Engineer: A methionine, with its flexible, sulfur-bearing side chain, sits on a strand at the site we are examining. The target is a toxin regulator from Bacillota, and the binder is a 92-residue minibinder.

Target sequence: MKQEKSTQEKEYAEYKAKMKPYEEVQLTDAKNKADAEKQRIEKENQVKAEKEAAEKKAAEEKAAEEARQKAAEAAKGYETGITYNQLARTPNDYIGKKVKFKGKVIQVLEGTTETQIRLAVNGDYDSVLYCAVPKSKTENTRILENDRITVMGISMGLLSYKSTMGGTITIPSISVDDWGQN

Starting binder: GRVRLRFPPSASADDISAFKRPLMIALKKRGITALIEIEKNEDGGYDVTVYIEDEDGFDFEDGFDEDFDDEEAELPLEVLAERAVAAVRAVQ

Backbone model:
């Protein structure tokens, strides 16, 4: 009884030791297959993410190009040839007309809904426009004094205001649709 | 006299700036001398107030108030400007 039981325990222990290398190979193979499947899935997810990112970037680039083309075509409508002198001499004839001017910013006043600027047309301080620029057009890029800019907008007739010296200044005014740095 | 147009919060600052232009054009073409003030109202929207100068000067107490709801604020800018001009003419 004691010897037979001891012999059976010894034989089982020898069997376990003999089979252990085979069991370890099966576990290693299973792990390798699981690792390979995990790598395949991770690679597929990476490829999918890269494809989706590329598609999103391409869509954004196409939309940006379409917006630039629409803006360039609309900008042609502001090439009316209306001059500062026309706005100054016969302002009522041009109320509501599209205009485009290039100049130097000589004053900036940032308001709640608009940035108000005075623009010296072609740097000529005798040819000053009052320009109202919507807040949405200065959210990413502020207009600063001494900037050289182009404005496109609508002639609004004359505007009168008090100077710091107490005199009344009367100049043509523009409601700006878009602007850019030169 | 004065006309105050109250816009709901659904009307953004850009919407109000875009509305101001056709209104000012319409008033100037009709020879109406006016001041336009834009102020944020208690409800989070904007008030556009048009002050009209007549022969006797300004009377800031007599006027017309119009409150736009969300649906009216979505109307085309030309329609809103026509309503505002009509209100200005009624106050004159």
């Amino acid at each position: 009884m004691k010897q037979e039981k001891s012999t059976q325990e010894k034989e089982y222990a020898e069997y376990k030791a003999k089979m252990k290398p085979y069991e370890e190979v099966q576990l290693t193979d299973a792990k390798n297959k699981a690792d390979a499947e995990k790598q395949r899935i991770e690679k597929e997810n990476q490829v999918k993410a890269e494809k989706e990112a590329a598609e999103k970037k391409a869509a954004e680039e196409k939309a940006a190009e379409e917006a630039r083309q629409k803006a360039a075509e609309a900008a042609k409508g502001y090439e009316t040839g209306i001059t500062y002198n026309q706005l100054a001499r016969t302002p009522n004839d041009y109320i509501g007309k599209k205009v485009k001017f290039k100049g130097k910013v000589i004053q900036v006043l940032e308001g709640t809904t608009e940035t108000q600027i005075r623009l010296a047309v072609n740097g000529d301080y005798d040819s000053v426009l009052y320009c109202a620029v919507p807040k949405s057009k200065t959210e990413n890029t502020r207009i600063l004094e001494n900037d050289r800019i182009t404005v496109m907008g609508i002639s609004m007739g004359l505007l009168s205001y008090k100077s710091t010296m107490g005199g009344t200044i009367t100049i043509p005014s523009i409601s700006v649709d878009d602007w850019g740095q030169n | 006299g004065r006309v105050r147009l109250r816009f709901p919060p659904s009307a953004s600052a850009d919407d109000i700036s875009a509305f101001k232009r056709p209104l000012m054009i319409a008033l100037k073409k009709r020879g109406i001398t006016a001041l336009i003030e834009i102020e944020k109202n208690e409800d989070g929207g904007y008030d556009v107030t048009v002050y009209i100068e007549d022969e006797d000067g300004f009377d800031f107490e007599d006027g017309f108030d119009e409150d736009f709801d969300d649906e009216e604020a979505e109307l085309p800018l030309e329609v809103l400007a026509e309503r505002a001009v009509a209100a200005v003419r009624a106050v004159q």

Analyst: Every structure and binding outcome here is computed, not measured. The starting design, our first incumbent, has no reliable placement on the target.

Engineer: The first step is K28->R, in the binder's first helix. Is predicted binding stronger or weaker?

Analyst: Weaker. Neither version settles into a dependable pose, so no contact explains the difference.

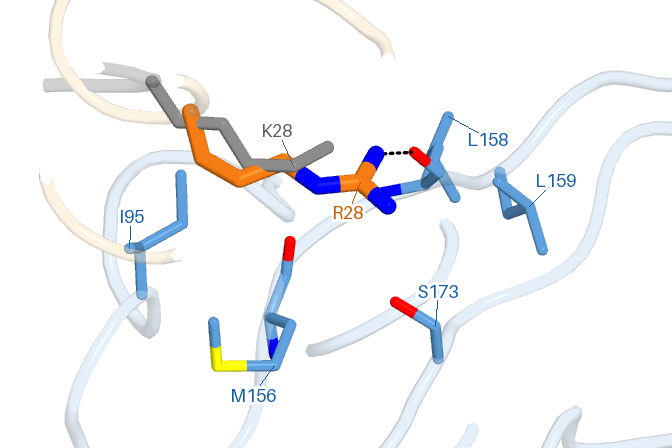
K28->R near target I95, M156 and L158, with the old side chain gray, the new one orange and target residues blue. In every panel, a dashed line is a polar contact in that particular model; the discussion ignores those that don't recur across predictions.

Engineer: Does E53->D, in a binder loop, improve or worsen modelled binding?

Analyst: It improves it, and this becomes the incumbent. A credible pose now appears, yet D53 makes no consistent contact with the target, so any effect of the shorter acid is presumably indirect.

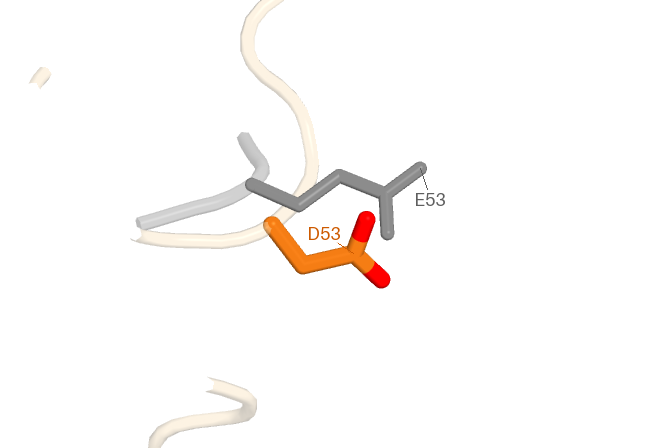
E53->D, with the old binder overlaid on the new pose and no target residue close enough to draw.

Engineer: On this background, is K28->R likely to strengthen binding?

Analyst: No, it is predicted to weaken it. Binder K28 rests against target I95 and M156 and hydrogen-bonds to the backbone of M156 and L158. Arginine keeps the charge, but the pose becomes uncertain, perhaps because its broader tip fits poorly.

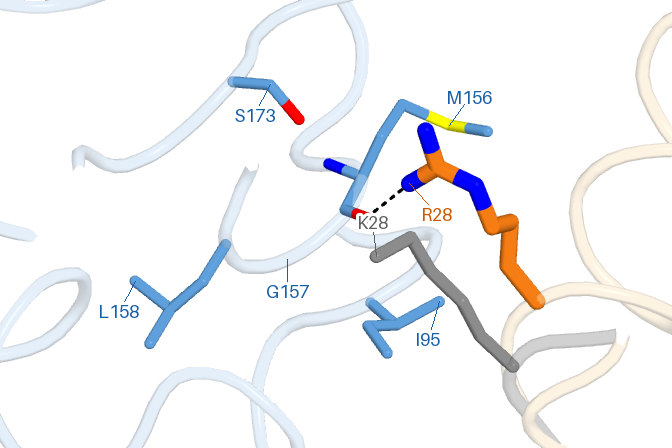
K28->R beside target I95, M156 and L158.

Engineer: Does computed binding rise after R21->K, in the same helix?

Analyst: No, it falls sharply. Binder R21 lies against target I154 and M156, hydrogen-bonds to the side chain and backbone of S175, and forms a salt bridge with D177. Lysine yields no trustworthy pose. Its single amine probably cannot replace arginine's flat, many-donor guanidinium group.

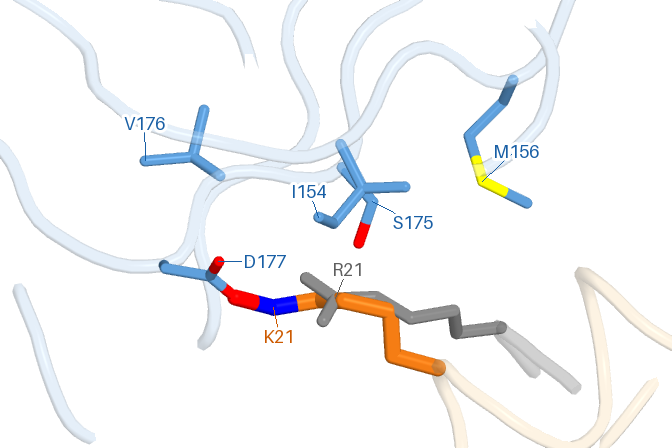
R21->K among target I154, M156, S175 and D177.

Engineer: And its neighbour, with K20->L: stronger or weaker?

Analyst: Weaker, by prediction. Binder K20 forms a salt bridge with target E114. Uncharged leucine cannot, and the binder's placement becomes doubtful.

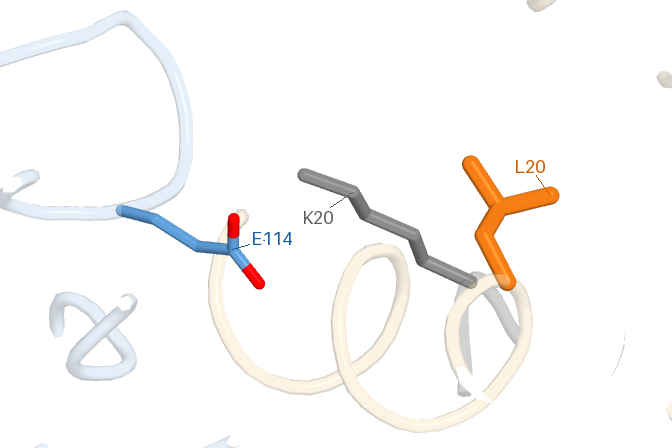
K20->L near target E114, with the variant overlaid on the earlier design's pose.

Engineer: Does K28->W help or hurt in the model?

Analyst: It hurts, leaving no clear pose. Tryptophan offers more greasy surface, but its rigid rings may be unable to reach the target backbone at M156 and L158 as lysine does.

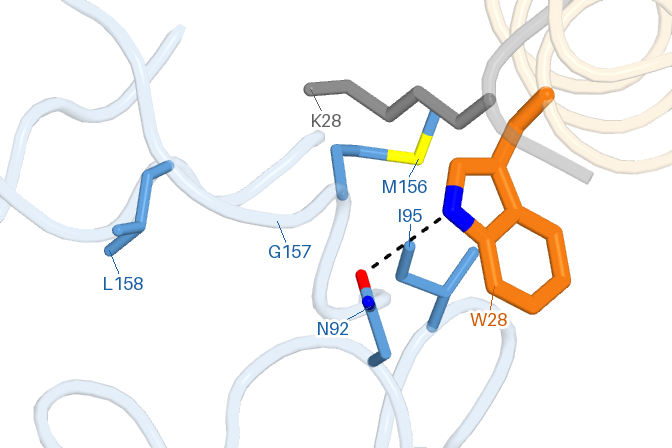
K28->W beside target I95, M156 and L158.

Engineer: Is A18->Y, also in the first helix, expected to strengthen binding?

Analyst: Yes, greatly, and it is carried forward. The alanine had no lasting target contact, whereas Y18 lies against target P134, and aromatic rings pair well with proline. Binder S17 also gains contact with P134, and binder D14 a hydrogen bond to the backbone of target S136, suggesting that this end of the helix seats better.

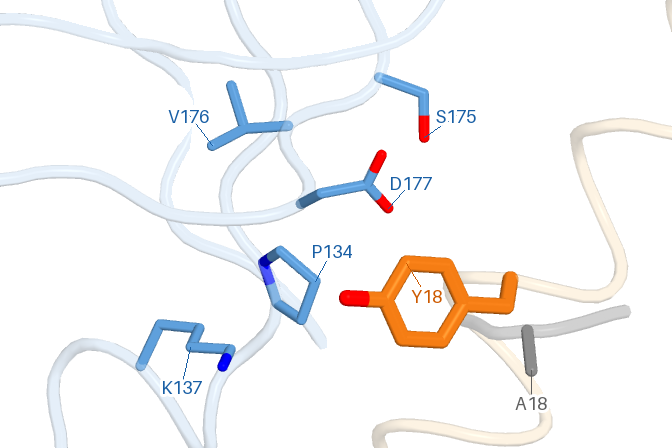
A18->Y near target P134, K137 and D177.

Engineer: Does predicted binding go up after D14->S?

Analyst: No, it goes down. Like aspartate, serine hydrogen-bonds to the side chain and backbone of target S136, and binder S17 even gains contact with target T113. The contacts don't explain the drop, though losing a negative charge near target K135 might.

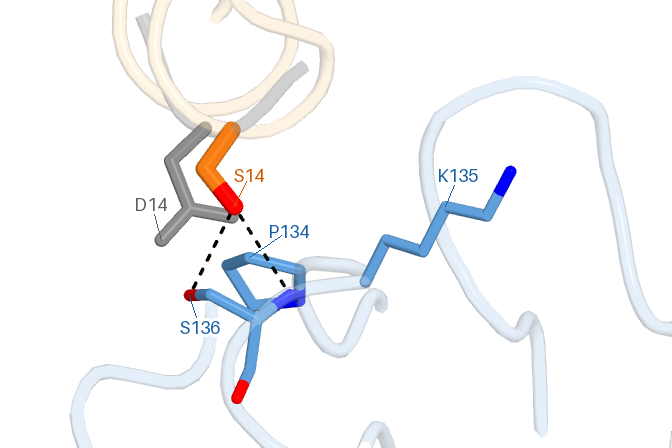
D14->S beside target P134, K135 and S136.

Engineer: Which word fits the Y18->E prediction, stronger or weaker?

Analyst: Weaker, by a wide margin, and the pose is no longer dependable. The ring against target P134 gives way to a charged group, which probably suits that nonpolar surface badly.

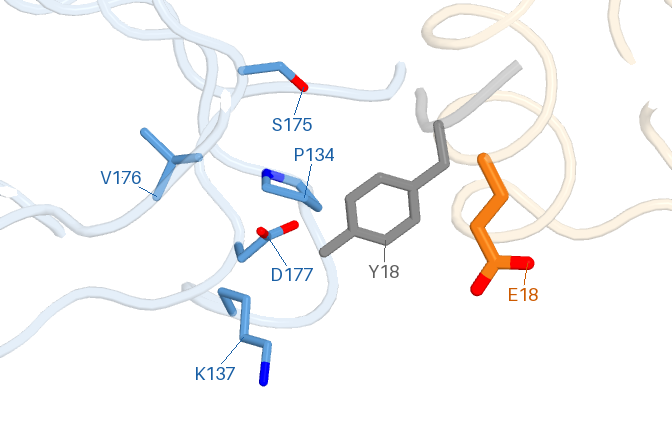
Y18->E near target P134, K137 and D177.

Engineer: Does R21->S improve or worsen computed binding?

Analyst: It worsens it greatly, with no convincing pose. Serine is too short to span target I154, M156, S175 and D177, and has no charge. Together with the lysine result, this points to a need for arginine's reach and bonding geometry.

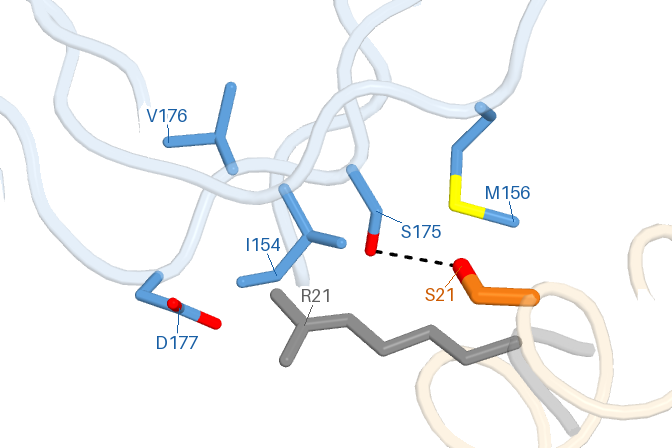
R21->S among target I154, M156, S175 and D177.

Engineer: Is K20->R likely to strengthen binding?

Analyst: No, the prediction is weaker. Arginine keeps the salt bridge with target E114, so the contacts leave this unexplained. Positive charge alone doesn't seem to be the whole requirement.

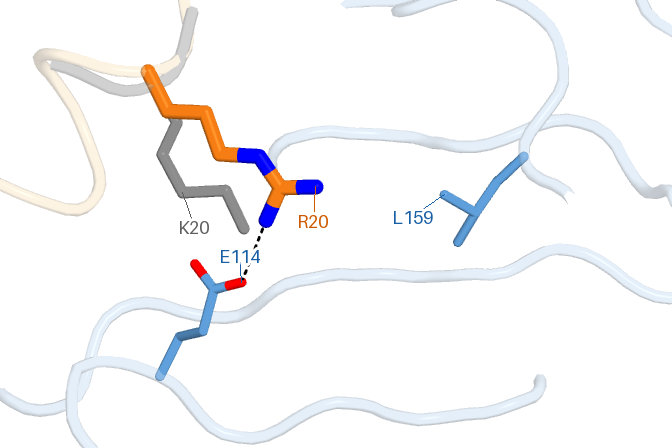
K20->R near target E114 and L159.

Engineer: Now K20->L returns, on the incumbent carrying Y18. Does modelled binding rise?

Analyst: No, it falls steeply. The bridge to target E114 is again impossible, and the pose again uncertain. The added tyrosine apparently cannot compensate.

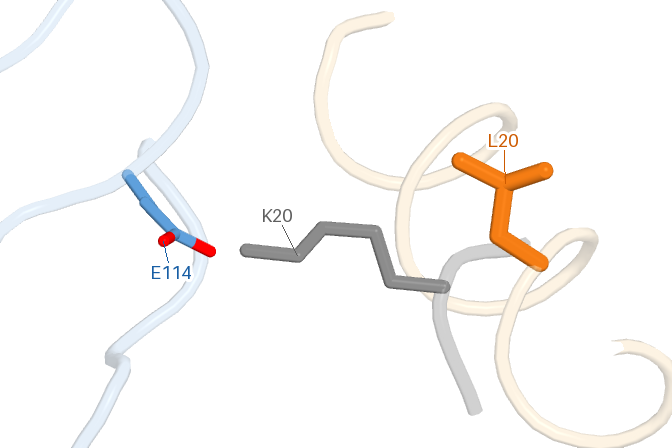
K20->L near target E114.

Engineer: This step combines K20->E and K28->F. Stronger or weaker?

Analyst: Much weaker in the prediction, with no reliable placement. Glutamate would repel target E114, and phenylalanine cannot make lysine's hydrogen bond to the backbone of target L158. Either could be responsible, and the pair doesn't separate them.

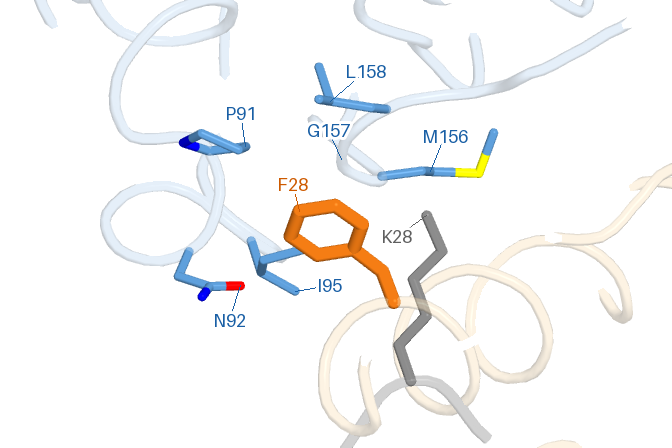
K28->F near target I95, M156 and L158.

Engineer: Does D14->T improve or worsen the predicted binding?

Analyst: It worsens it. Threonine touches target S136 and keeps a hydrogen bond to it, but loses the one to its backbone. Serine kept both and also fared worse, so the missing carboxylate is the likelier shared cause.

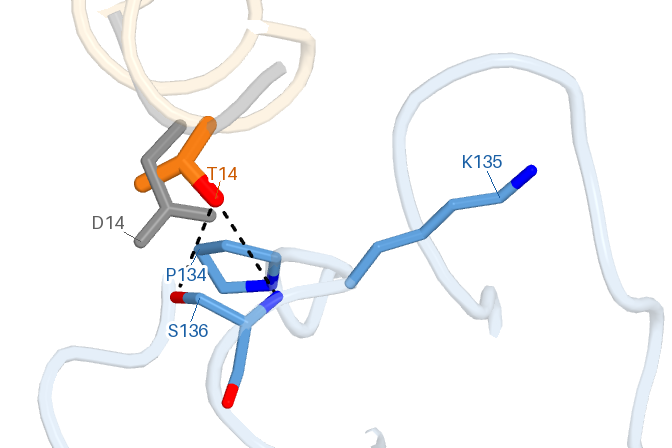
D14->T beside target P134, K135 and S136.

Engineer: Are K28->N and I38->V together likely to strengthen binding?

Analyst: No, they are predicted to be about neutral, and the incumbent stays. Binder N28 hydrogen-bonds to the backbone of target M156, where K28 reached that of L158. On the binder's second strand, valine only grazes target T112 and T113, as isoleucine did. A compact donor seems tolerable at 28, though the edits could offset each other.

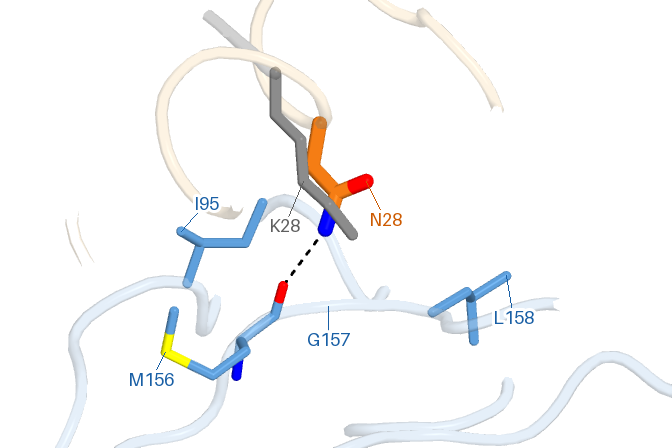
K28->N beside target I95, M156 and L158.

Engineer: Does computed binding rise after S17->F, in the first helix?

Analyst: Yes, substantially, giving a new incumbent. Serine hydrogen-bonded to target E114 and touched P134. Phenylalanine gives up that bond but spreads across E114, A132, V133 and P134, while binder Y18 loses its contact with P134. Covering this largely nonpolar patch seems to outweigh both losses.

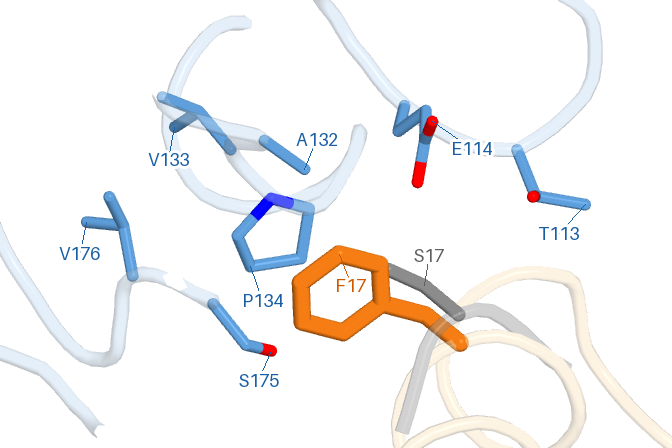
S17->F against target E114, A132, V133 and P134.

Engineer: Take P22->F with K40->R. Is the expected binding stronger or weaker?

Analyst: Stronger, and both are kept. On the binder's second strand, R40 sits against target T112, which lysine only brushed. Position 22 has no persistent target contact either way, though removing a proline could regularize the first helix. Binder R21 gains packing with target S175 and binder K29 with target I95, while K28 loses its packing with M156. Neither edit can be credited alone.

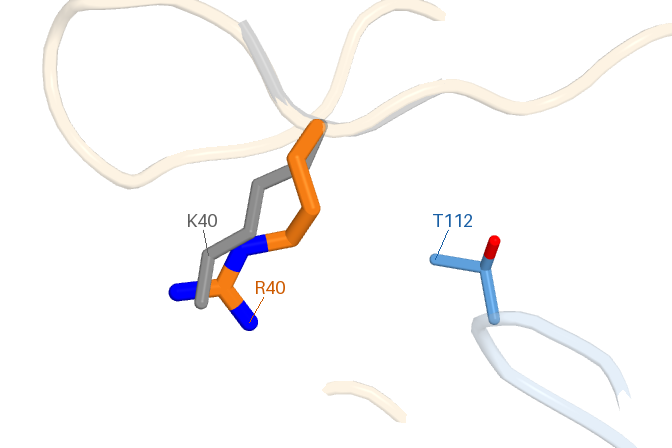
K40->R beside target T112.

Engineer: Does F17->A improve or worsen modelled binding?

Analyst: It worsens it. Binder F17 covers target E114, A132, V133, P134 and by now S175, but alanine reaches only E114. Binder K28 regains M156, and binder I38 gains packing and a backbone hydrogen bond with target T112, yet these apparently cannot replace the ring.

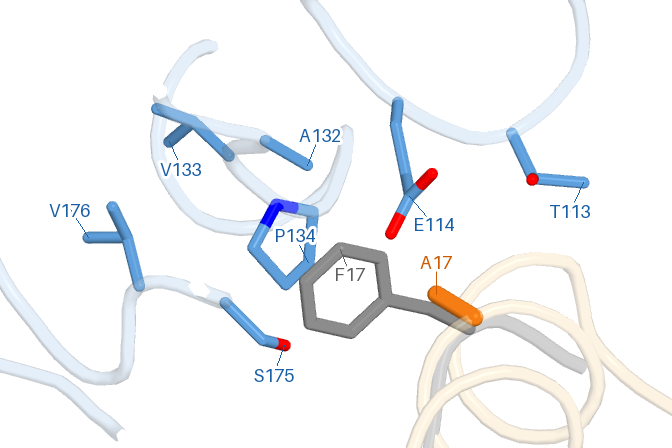
F17->A near target E114, A132, V133, P134 and S175.

Engineer: Which design comes out best overall?

Analyst: The one carrying E53->D, A18->Y, S17->F, P22->F and K40->R. It has a confidently modelled interface and is predicted to bind far better than the start.

Final binder: GRVRLRFPPSASADDIFYFKRFLMIALKKRGITALIEIERNEDGGYDVTVYIDDEDGFDFEDGFDEDFDDEEAELPLEVLAERAVAAVRAVQ

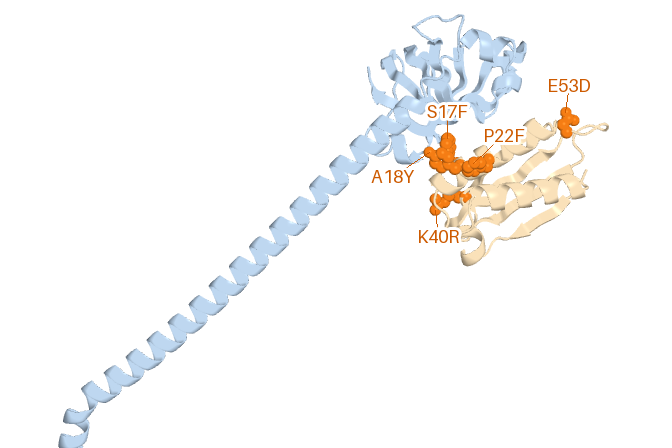
The whole final complex, with the target pale blue, the binder pale orange and side chains that differ from the start as orange spheres.

Engineer: So what does this target want from a binder?

Analyst: The predictions favor one helix carrying most of the interface. They favor aspartate at binder position 14 for target S136, phenylalanine at 17 over target A132, V133 and P134, and lysine at 20 for target E114. Position 21 wants arginine, joining packing against target I154 and M156 to polar bonds with S175 and D177. Position 28 wants a slim donor for the target backbone around M156 and L158: lysine, or possibly asparagine. Tyrosine is favored over alanine or glutamate at 18, although it no longer contacts P134 once F17 is present.

Around these, binder I25 and K29 meet target I95, binder A13 and I16 meet T113, and binder R40 and Y46 reach T112 from the strands, though none was tested alone.

The predictions argue against shrinking 17, replacing the acid at 14 with a hydroxyl, putting an acid at 18, removing the positive charge at 20 or 21, or adding bulk at 28. Even exchanging lysine and arginine weakens predicted binding at 20, 21 and 28, so matching the charge is not enough.